Target, a VOC domain-containing protein from the Terrabacteria group: MALTISHTFIAVHDHDAALAFYRDALGLEVSKDVSYEGMRWVSLRPQAQPELEIVLEPPAADPNTSAADRAVLTDLLAKGLLRGVIFATDDCDATYERVAASGAEVVQEPMDQHYGVRDCAFRDPSGNLIRFTQAKQA

Starting design, a 78-residue minibinder: NKAIEILQKIVKDISRKNFREYTFAFFETLGDYLEKVRKKGEPPSEEEKRVIEEMEELGKKFFKKWRKIQKEVDREHQ

Co-folded model of the target and the binder:
């Protein structure tokens, strides 16, 4: 059995702000951008993983989510408690400089971790934690 | 047109039971068609323009049902 991930989802509250981060700062390629009635579906592909789609969706995309649960999800997103994604990079410092130049909120500057990586982290415009990880030789 | 047939069935059959999967399928089907037309590197044909217009009408019907389902869920939790 050979499994690959075809889609992953990131909750966002402002697709244009998210595109400034994911398309413009990170260099991901937009594959779909469809809007209807205040709902917007945007997906992006990493250049090195064109088979993967990262879908940007509103936090209350499932209407089976109650108003109370939507408020909780929106609050958790704003608090930075929803998990975003970790990107692998071959140059953490160069990645950091590019993303920081976009004005994104820095959570962690590049540093060597005792478990064998050099990484940094940002908040996307919706509050998701986005980490960039470079494998280091021990 | 296969994309239209798929969207028509989604709009017809969408319900609370399948809502997340069918919402995803709706936007995937629509997005895939639009990407295919865009990546040709040519202006859309007259047939493609008609398909896109029909997709817009199906989108209106889709969101009408979407809003009904959302209101039903909200009402149950009051």
């Amino acid at each position: 059995m050979a499994l690959t991930i075809s889609h992953t989802f990131i909750a966002v509250h402002d697709h244009d702000a998210a595109l400034a981060f994911y398309r413009d700062a990170l260099g991901l390629e937009v594959s779909k951008d469809v809007s209807y009635e205040g709902m917007r579906w945007v997906s992006l592909r990493p250049q090195a993983q064109p088979e993967l789609e990262i879908v940007l969706e509103p936090p209350a995309a499932d209407p089976n989510t109650s108003a109370a649960d939507r408020a909780v999800l929106t609050d958790l997103l704003a608090k930075g408690l929803l998990r975003g994604v970790i990107f692998a990079t071959d140059d953490c410092d160069a990645t950091y400089e590019r993303v920081a130049a976009s004005g994104a909120e820095v959570v962690q500057e590049p540093m060597d971790q005792h478990y064998g990586v050099r990484d940094c982290a940002f908040r996307d415009p919706s509050g998701n934690l986005i980490r960039f990880t470079q494998a280091k030789q021990a | 047109n296969k994309a239209i047939e798929i969207l028509q069935k989604i709009v017809k059959d969408i319900s609370r039971k399948n809502f997340r999967e069918y919402t995803f399928a709706f936007f995937e089907t629509l997005g895939d068609y639009l990407e295919k037309v865009r990546k040709k590197g040519e202006p859309p044909s007259e047939e493609e323009k008609r398909v896109i217009e029909e997709m817009e009408e199906l989108g209106k019907k889709f969101f009408k049902k979407w809003r009904k389902i959302q209101k039903e869920v909200d009402r149950e939790h009051q």

The site on the target spans strands carrying hydrophobic Phe9, Val34, Tyr36, Met39 and Trp41, polar His7, and charged Lys32, Arg45 and Glu53. It extends over a loop around Pro63 to a helix bearing Arg70. The binder meets it mainly with its second and third helices. All structures and binding outcomes here come from computation, and none has been measured.

## Mutant 1

With Phe63Val, the design is expected to be a much stronger binder and becomes the incumbent. On the third helix, valine keeps phenylalanine's contacts with target Tyr36, Glu37 and Met39. Binder Glu56 now reaches target Tyr36, and binder Lys60 and Arg67 engage target Glu37, suggesting that the smaller side chain lets the helix settle closer.

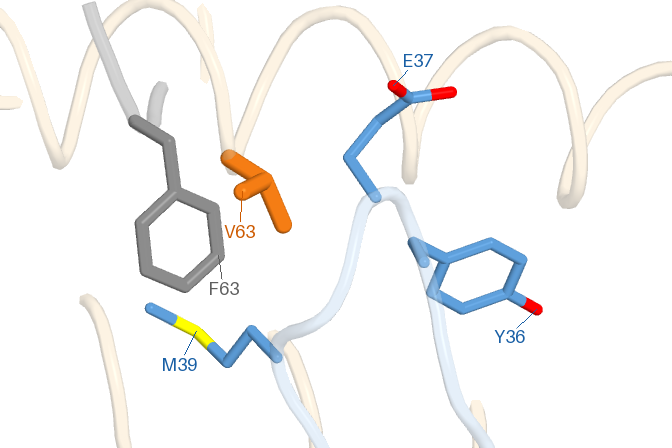
Phe63Val, with the old side chain gray, the new one orange, and target Tyr36, Glu37 and Met39 blue. Throughout, dashed lines are the polar contacts of just the one model drawn; the description keeps to bonds found in a majority of the models.

## Mutant 2

Phe19Val and Leu30Ala are expected to give a stronger binder, and both carry forward. On the second helix, Val19 still rests against target Pro63, while Ala30 leaves target Val34 and only grazes Tyr36. Binder Phe26 gains contact with that tyrosine. Less bulk may improve the fit, though neither change is tested alone.

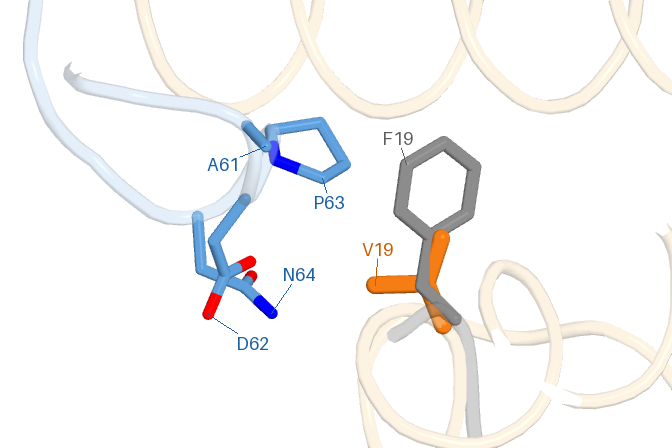
Phe19Val beside target Ala61, Asp62, Pro63 and Asn64.

## Mutant 3

The Gly59Val mutant is expected to be a much weaker binder, so the incumbent stands. This third-helix glycine lies just off target Tyr36. Valine adds only glancing contacts, while binder Phe26 and Phe27 both lose that tyrosine, as if the new side chain wedges the surfaces apart.

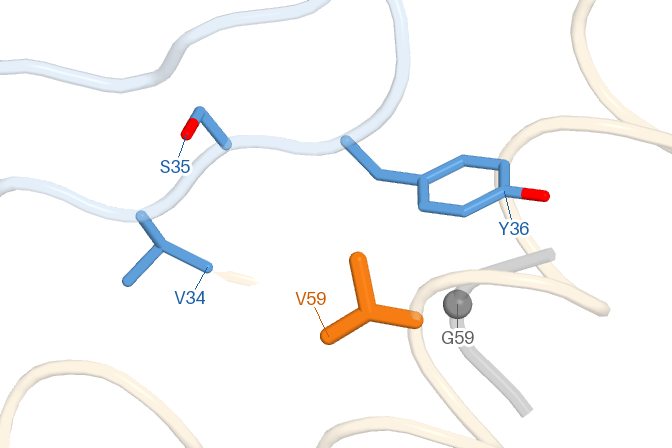
Gly59Val with target Val34, Ser35 and Tyr36.

## Mutant 4

Phe27Leu with Asp32Leu is expected to be a weaker binder and is dropped. Binder Phe27 spans target Val34, Tyr36, Met39 and Trp41, whereas leucine reaches only Trp41. Binder Leu32 touches target Lys32 but cannot replace aspartate's salt bridge. Either loss could contribute.

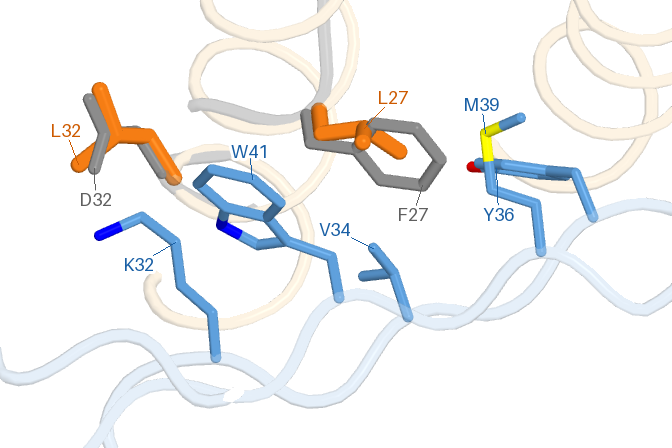
Phe27Leu and Asp32Leu with target Lys32, Val34, Tyr36, Met39 and Trp41.

## Mutant 5

Phe27Trp and Glu35Thr leave expected binding about the same, and neither is kept. Tryptophan covers the same hydrophobic patch as phenylalanine, so another aromatic seems acceptable. Binder Thr35 trades salt bridges with target Lys32 and Arg45 for a hydrogen bond to the backbone of target Ser31.

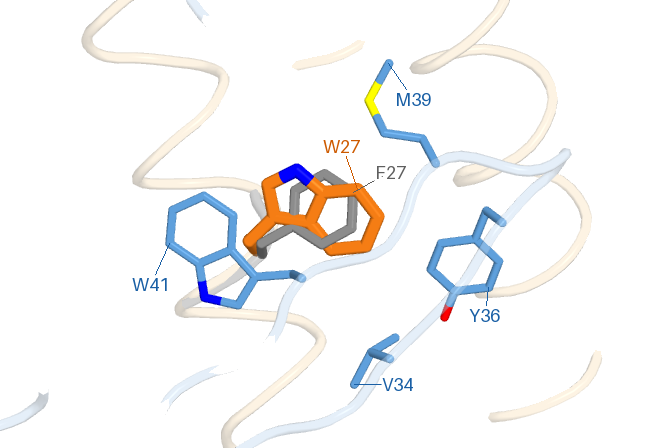
Phe27Trp against target Val34, Tyr36, Met39 and Trp41.

## Mutant 6

Carrying Arg16Asn and Ile69Trp, the design is expected to be a comparable binder, and the incumbent stays. Binder loop position 16 hydrogen-bonds to target Asn64 through backbone, which asparagine preserves. Binder Trp69 only brushes target Pro63, where isoleucine sits snugly, with no evident net cost.

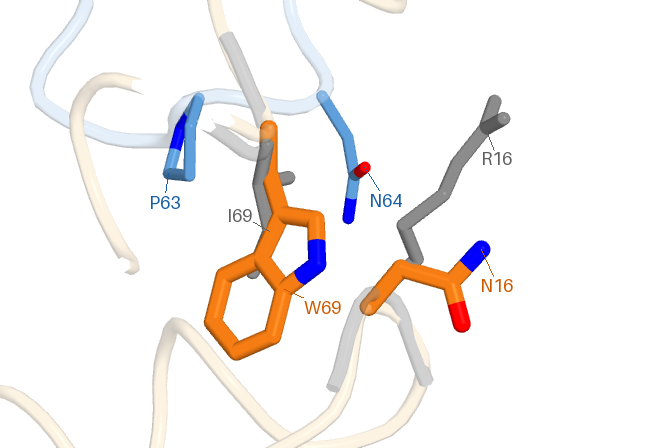
Arg16Asn and Ile69Trp near target Pro63 and Asn64.

## Mutant 7

Glu56Met is expected to bind about as well as the incumbent and is not retained. Methionine keeps the contact with target Tyr36 and removes a negative charge near target Glu37. That repulsion is probably minor.

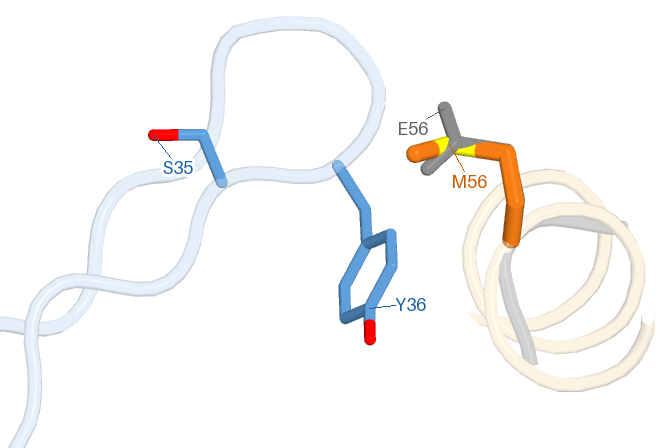
Glu56Met beside target Ser35 and Tyr36.

## Mutant 8

Thr23Val with Arg38Thr is expected to be a similar binder, leaving the incumbent in place. Valine, shaped much like threonine, still lies against target Trp41. Shortening binder Arg38 removes its hydrogen bond to the backbone of target Ser31, which appears dispensable here.

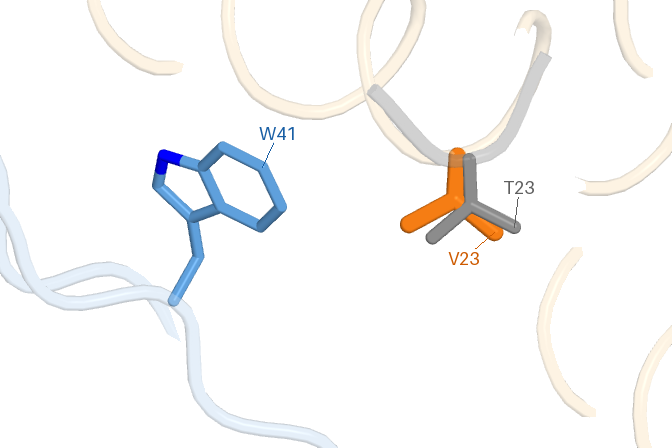
Thr23Val against target Trp41.

## Mutant 9

Phe24Tyr and Glu28Gln make little difference to expected binding and are set aside. Binder Tyr24 keeps target His7 and exchanges Phe9 for Trp41. Binder Gln28 still hydrogen-bonds to that histidine but loses both attraction to target Lys32 and repulsion from Glu53, effects that may cancel.

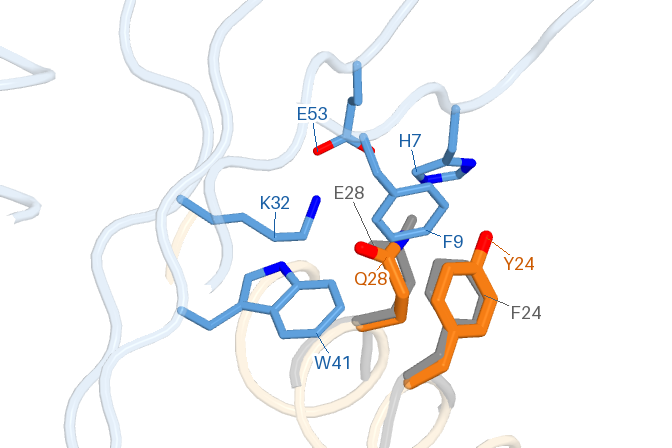
Phe24Tyr and Glu28Gln with target His7, Phe9, Lys32, Trp41 and Glu53.

## Mutant 10

Glu35Arg plus Glu56Phe is expected to be neither a stronger nor a weaker binder, and the incumbent holds. Binder Arg35 gives up salt bridges to target Lys32 and Arg45 but finds target Glu29 and the Val30 backbone, perhaps compensating for the charge reversal. Binder Phe56 keeps the contact with target Tyr36.

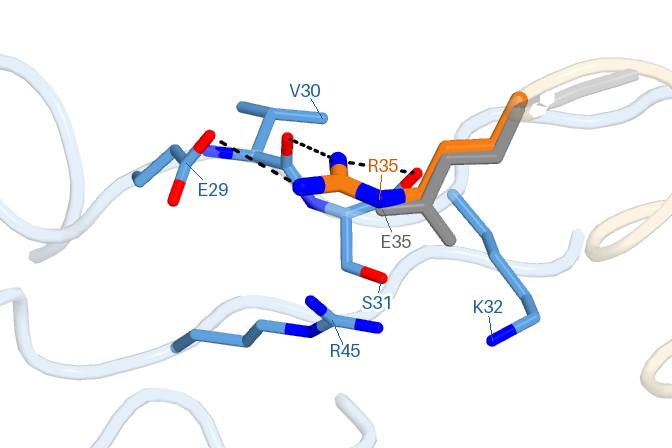
Glu35Arg among target Glu29, Val30, Ser31, Lys32 and Arg45.

## Mutant 11

With Val19Ala and Phe24Ser, the design is expected to be a stronger binder and becomes the incumbent. Binder Ala19 still meets target Pro63, while Ser24 gives up the ring's contacts with target His7 and Phe9. Binder Arg20 and Trp66 newly engage target Ala61, and binder Val73 reaches target Ser66. Together, the smaller residues may seat the target loop better.

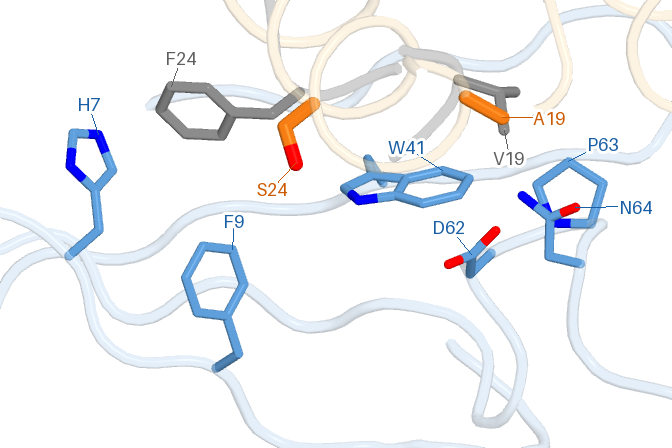
Val19Ala and Phe24Ser with target His7, Phe9, Trp41 and Asp62 through Asn64.

## Mutant 12

Gly31Trp and Arg38Ser are expected to produce a much weaker binder and are discarded. Binder Gly31 skims target Lys32 and Val34, whereas tryptophan spreads from target Ser31 to Val34. Despite that added contact, binder Asp32 loses its salt bridge to target Lys32, and binder Ser38 lacks arginine's hydrogen bond to target Ser31. The ring may displace the second helix.

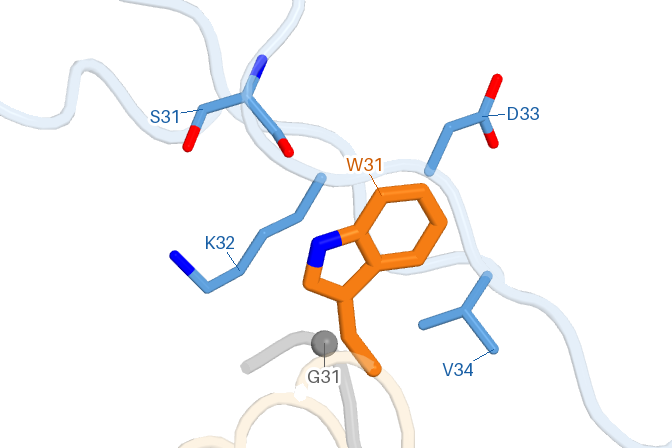
Gly31Trp along target Ser31, Lys32, Asp33 and Val34.

## Mutant 13

Gly31Asp with Val73Tyr is expected to be a weaker binder, so the incumbent remains. Binder Asp31 presses against target Lys32 and Val34, and binder Asp32 again loses its salt bridge. Binder Tyr73 adds target Thr65 to its contacts with Asn64 and Ser66. Crowding at position 31 is plausible, but the tyrosine could also contribute.

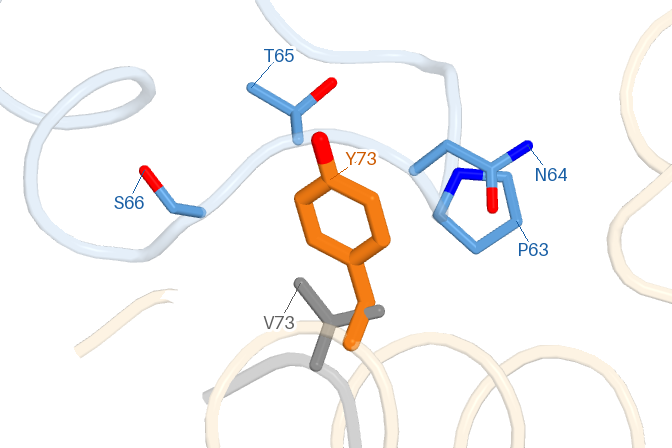
Val73Tyr beside target Pro63, Asn64, Thr65 and Ser66.

## Mutant 14

A weaker binder is expected from Trp66Tyr and Lys71Glu, and neither carries forward. Binder Tyr66 keeps target Met39, Pro63 and the hydrogen bond to the Ala61 backbone, but no longer nestles against that alanine. Binder position 71 has no lasting target contact either way. The smaller ring is the likelier cause, although a charge effect remains possible.

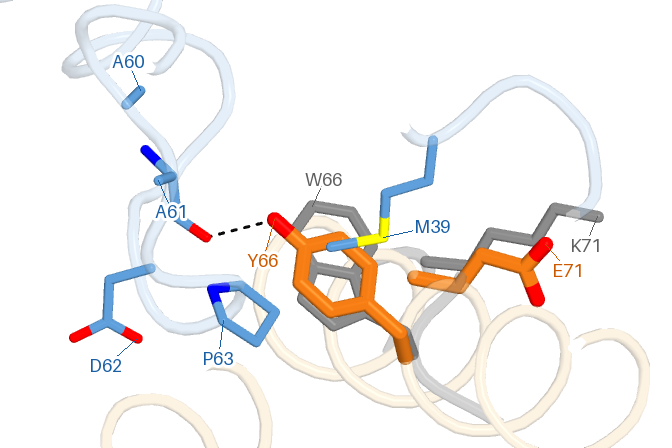
Trp66Tyr and Lys71Glu with target Met39 and Ala60 through Pro63.

## Mutant 15

Glu56Phe with Trp66Met is expected to be a much weaker binder and is dropped. Binder Phe56 still meets target Tyr36, as it does without apparent harm in mutant 10. Binder Met66 keeps target Met39 and Pro63 but loses both packing and hydrogen bonding at Ala61. This points to the missing tryptophan, whose broad ring also supplies a hydrogen-bond donor.

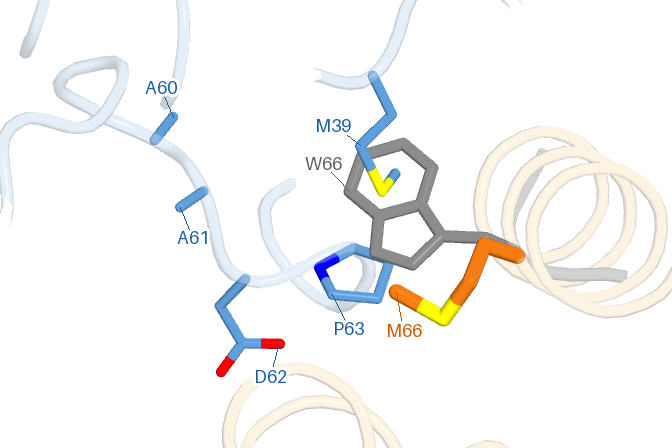
Trp66Met with target Met39 and Ala60 through Pro63.

## Mutant 16

Thr23Met and Asp74Tyr are expected to give a roughly equal binder, and the incumbent stays. The longer Met23 reaches target Met39 as well as Trp41. Binder Tyr74 lies against target Ser66 and Ala67, replacing a backbone hydrogen bond to Ala67 and a salt bridge to target Arg70. New packing may offset the polar losses.

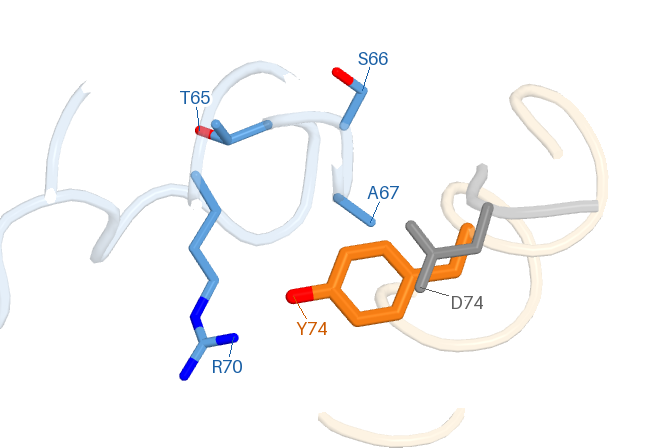
Asp74Tyr near target Thr65, Ser66, Ala67 and Arg70.

## Mutant 17

With Gly31Val and Ile69Leu, the design is expected to be a much weaker binder and is set aside. Binder Leu69 preserves the contact with target Pro63. Binder Val31 pushes against target Lys32 and Val34, and the salt bridge from binder Asp32 disappears. A branched side chain in a tight space seems the likelier problem.

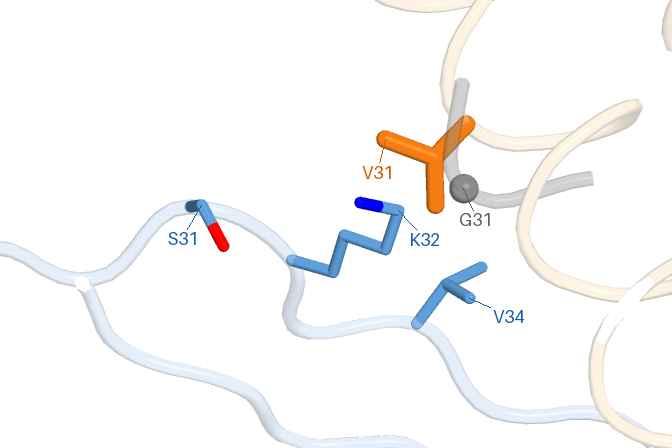
Gly31Val against target Ser31, Lys32 and Val34.

## Mutant 18

Gly31Trp alone is expected to make a weaker binder, and the incumbent stands. Tryptophan again covers target Ser31 through Val34, while binder Asp32 loses its salt bridge and binder Arg20 slips off target Ala61. Replacing this glycine is therefore enough to incur a predicted penalty. The larger drop in mutant 12 suggests that Arg38Ser adds to it.

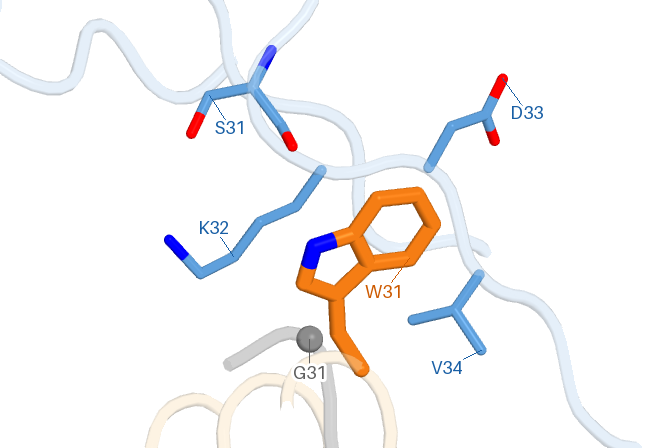
Gly31Trp beside target Ser31, Lys32, Asp33 and Val34.

## Mutant 19

Lys12Asp with Glu28Gly is expected to bind much like the incumbent and is not kept. Binder position 12, on the first helix, has no stable target contact before or after. Binder Gly28 loses the hydrogen bond to target His7 but also removes a negative charge near target Glu53, possibly an even trade.

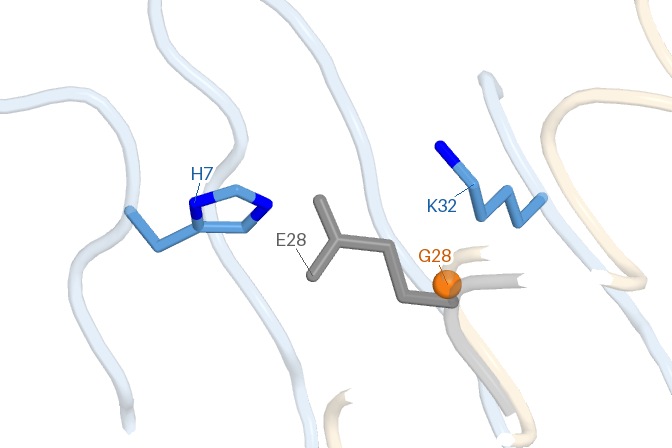
Glu28Gly near target His7 and Lys32.

## The best design and what the target favors

The best design of the series is mutant 11: NKAIEILQKIVKDISRKNAREYTSAFFETAGDYLEKVRKKGEPPSEEEKRVIEEMEELGKKFVKKWRKIQKEVDREHQ

It differs from the start by Phe19Ala, Phe24Ser, Leu30Ala and Phe63Val. It is expected to be a much stronger binder than the start, and its interface is modelled with confidence.

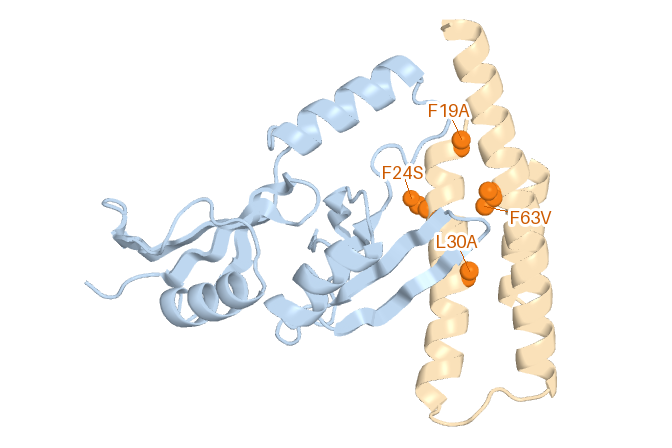
The final complex, with the target pale blue, the binder pale orange, and side chains that differ from the start as orange spheres.

The predictions favor large aromatics at two binder positions. At 27, phenylalanine or tryptophan covers target Val34, Tyr36, Met39 and Trp41. At 66, tryptophan links target Met39 to the loop at Ala61 and Pro63. Around them, smaller residues fare better: valine at 63, alanine at 19 and 30, and serine at 24. Of these preferences, only valine at 63 rests on a single change.

Polar contacts appear more flexible, since binder positions 28, 35, 56 and 74 each give up an acid in mutants with little change in predicted binding. The salt bridge from binder Asp32 to target Lys32 may be worth preserving, as every mutant that loses it fares worse, though always with other disturbances.

The predictions argue against shrinking the aromatics at binder positions 27 and 66, and against replacing the glycines at 31 and 59, where the helices seem to need room to lie close to the target strand running from Ser31 to Tyr36.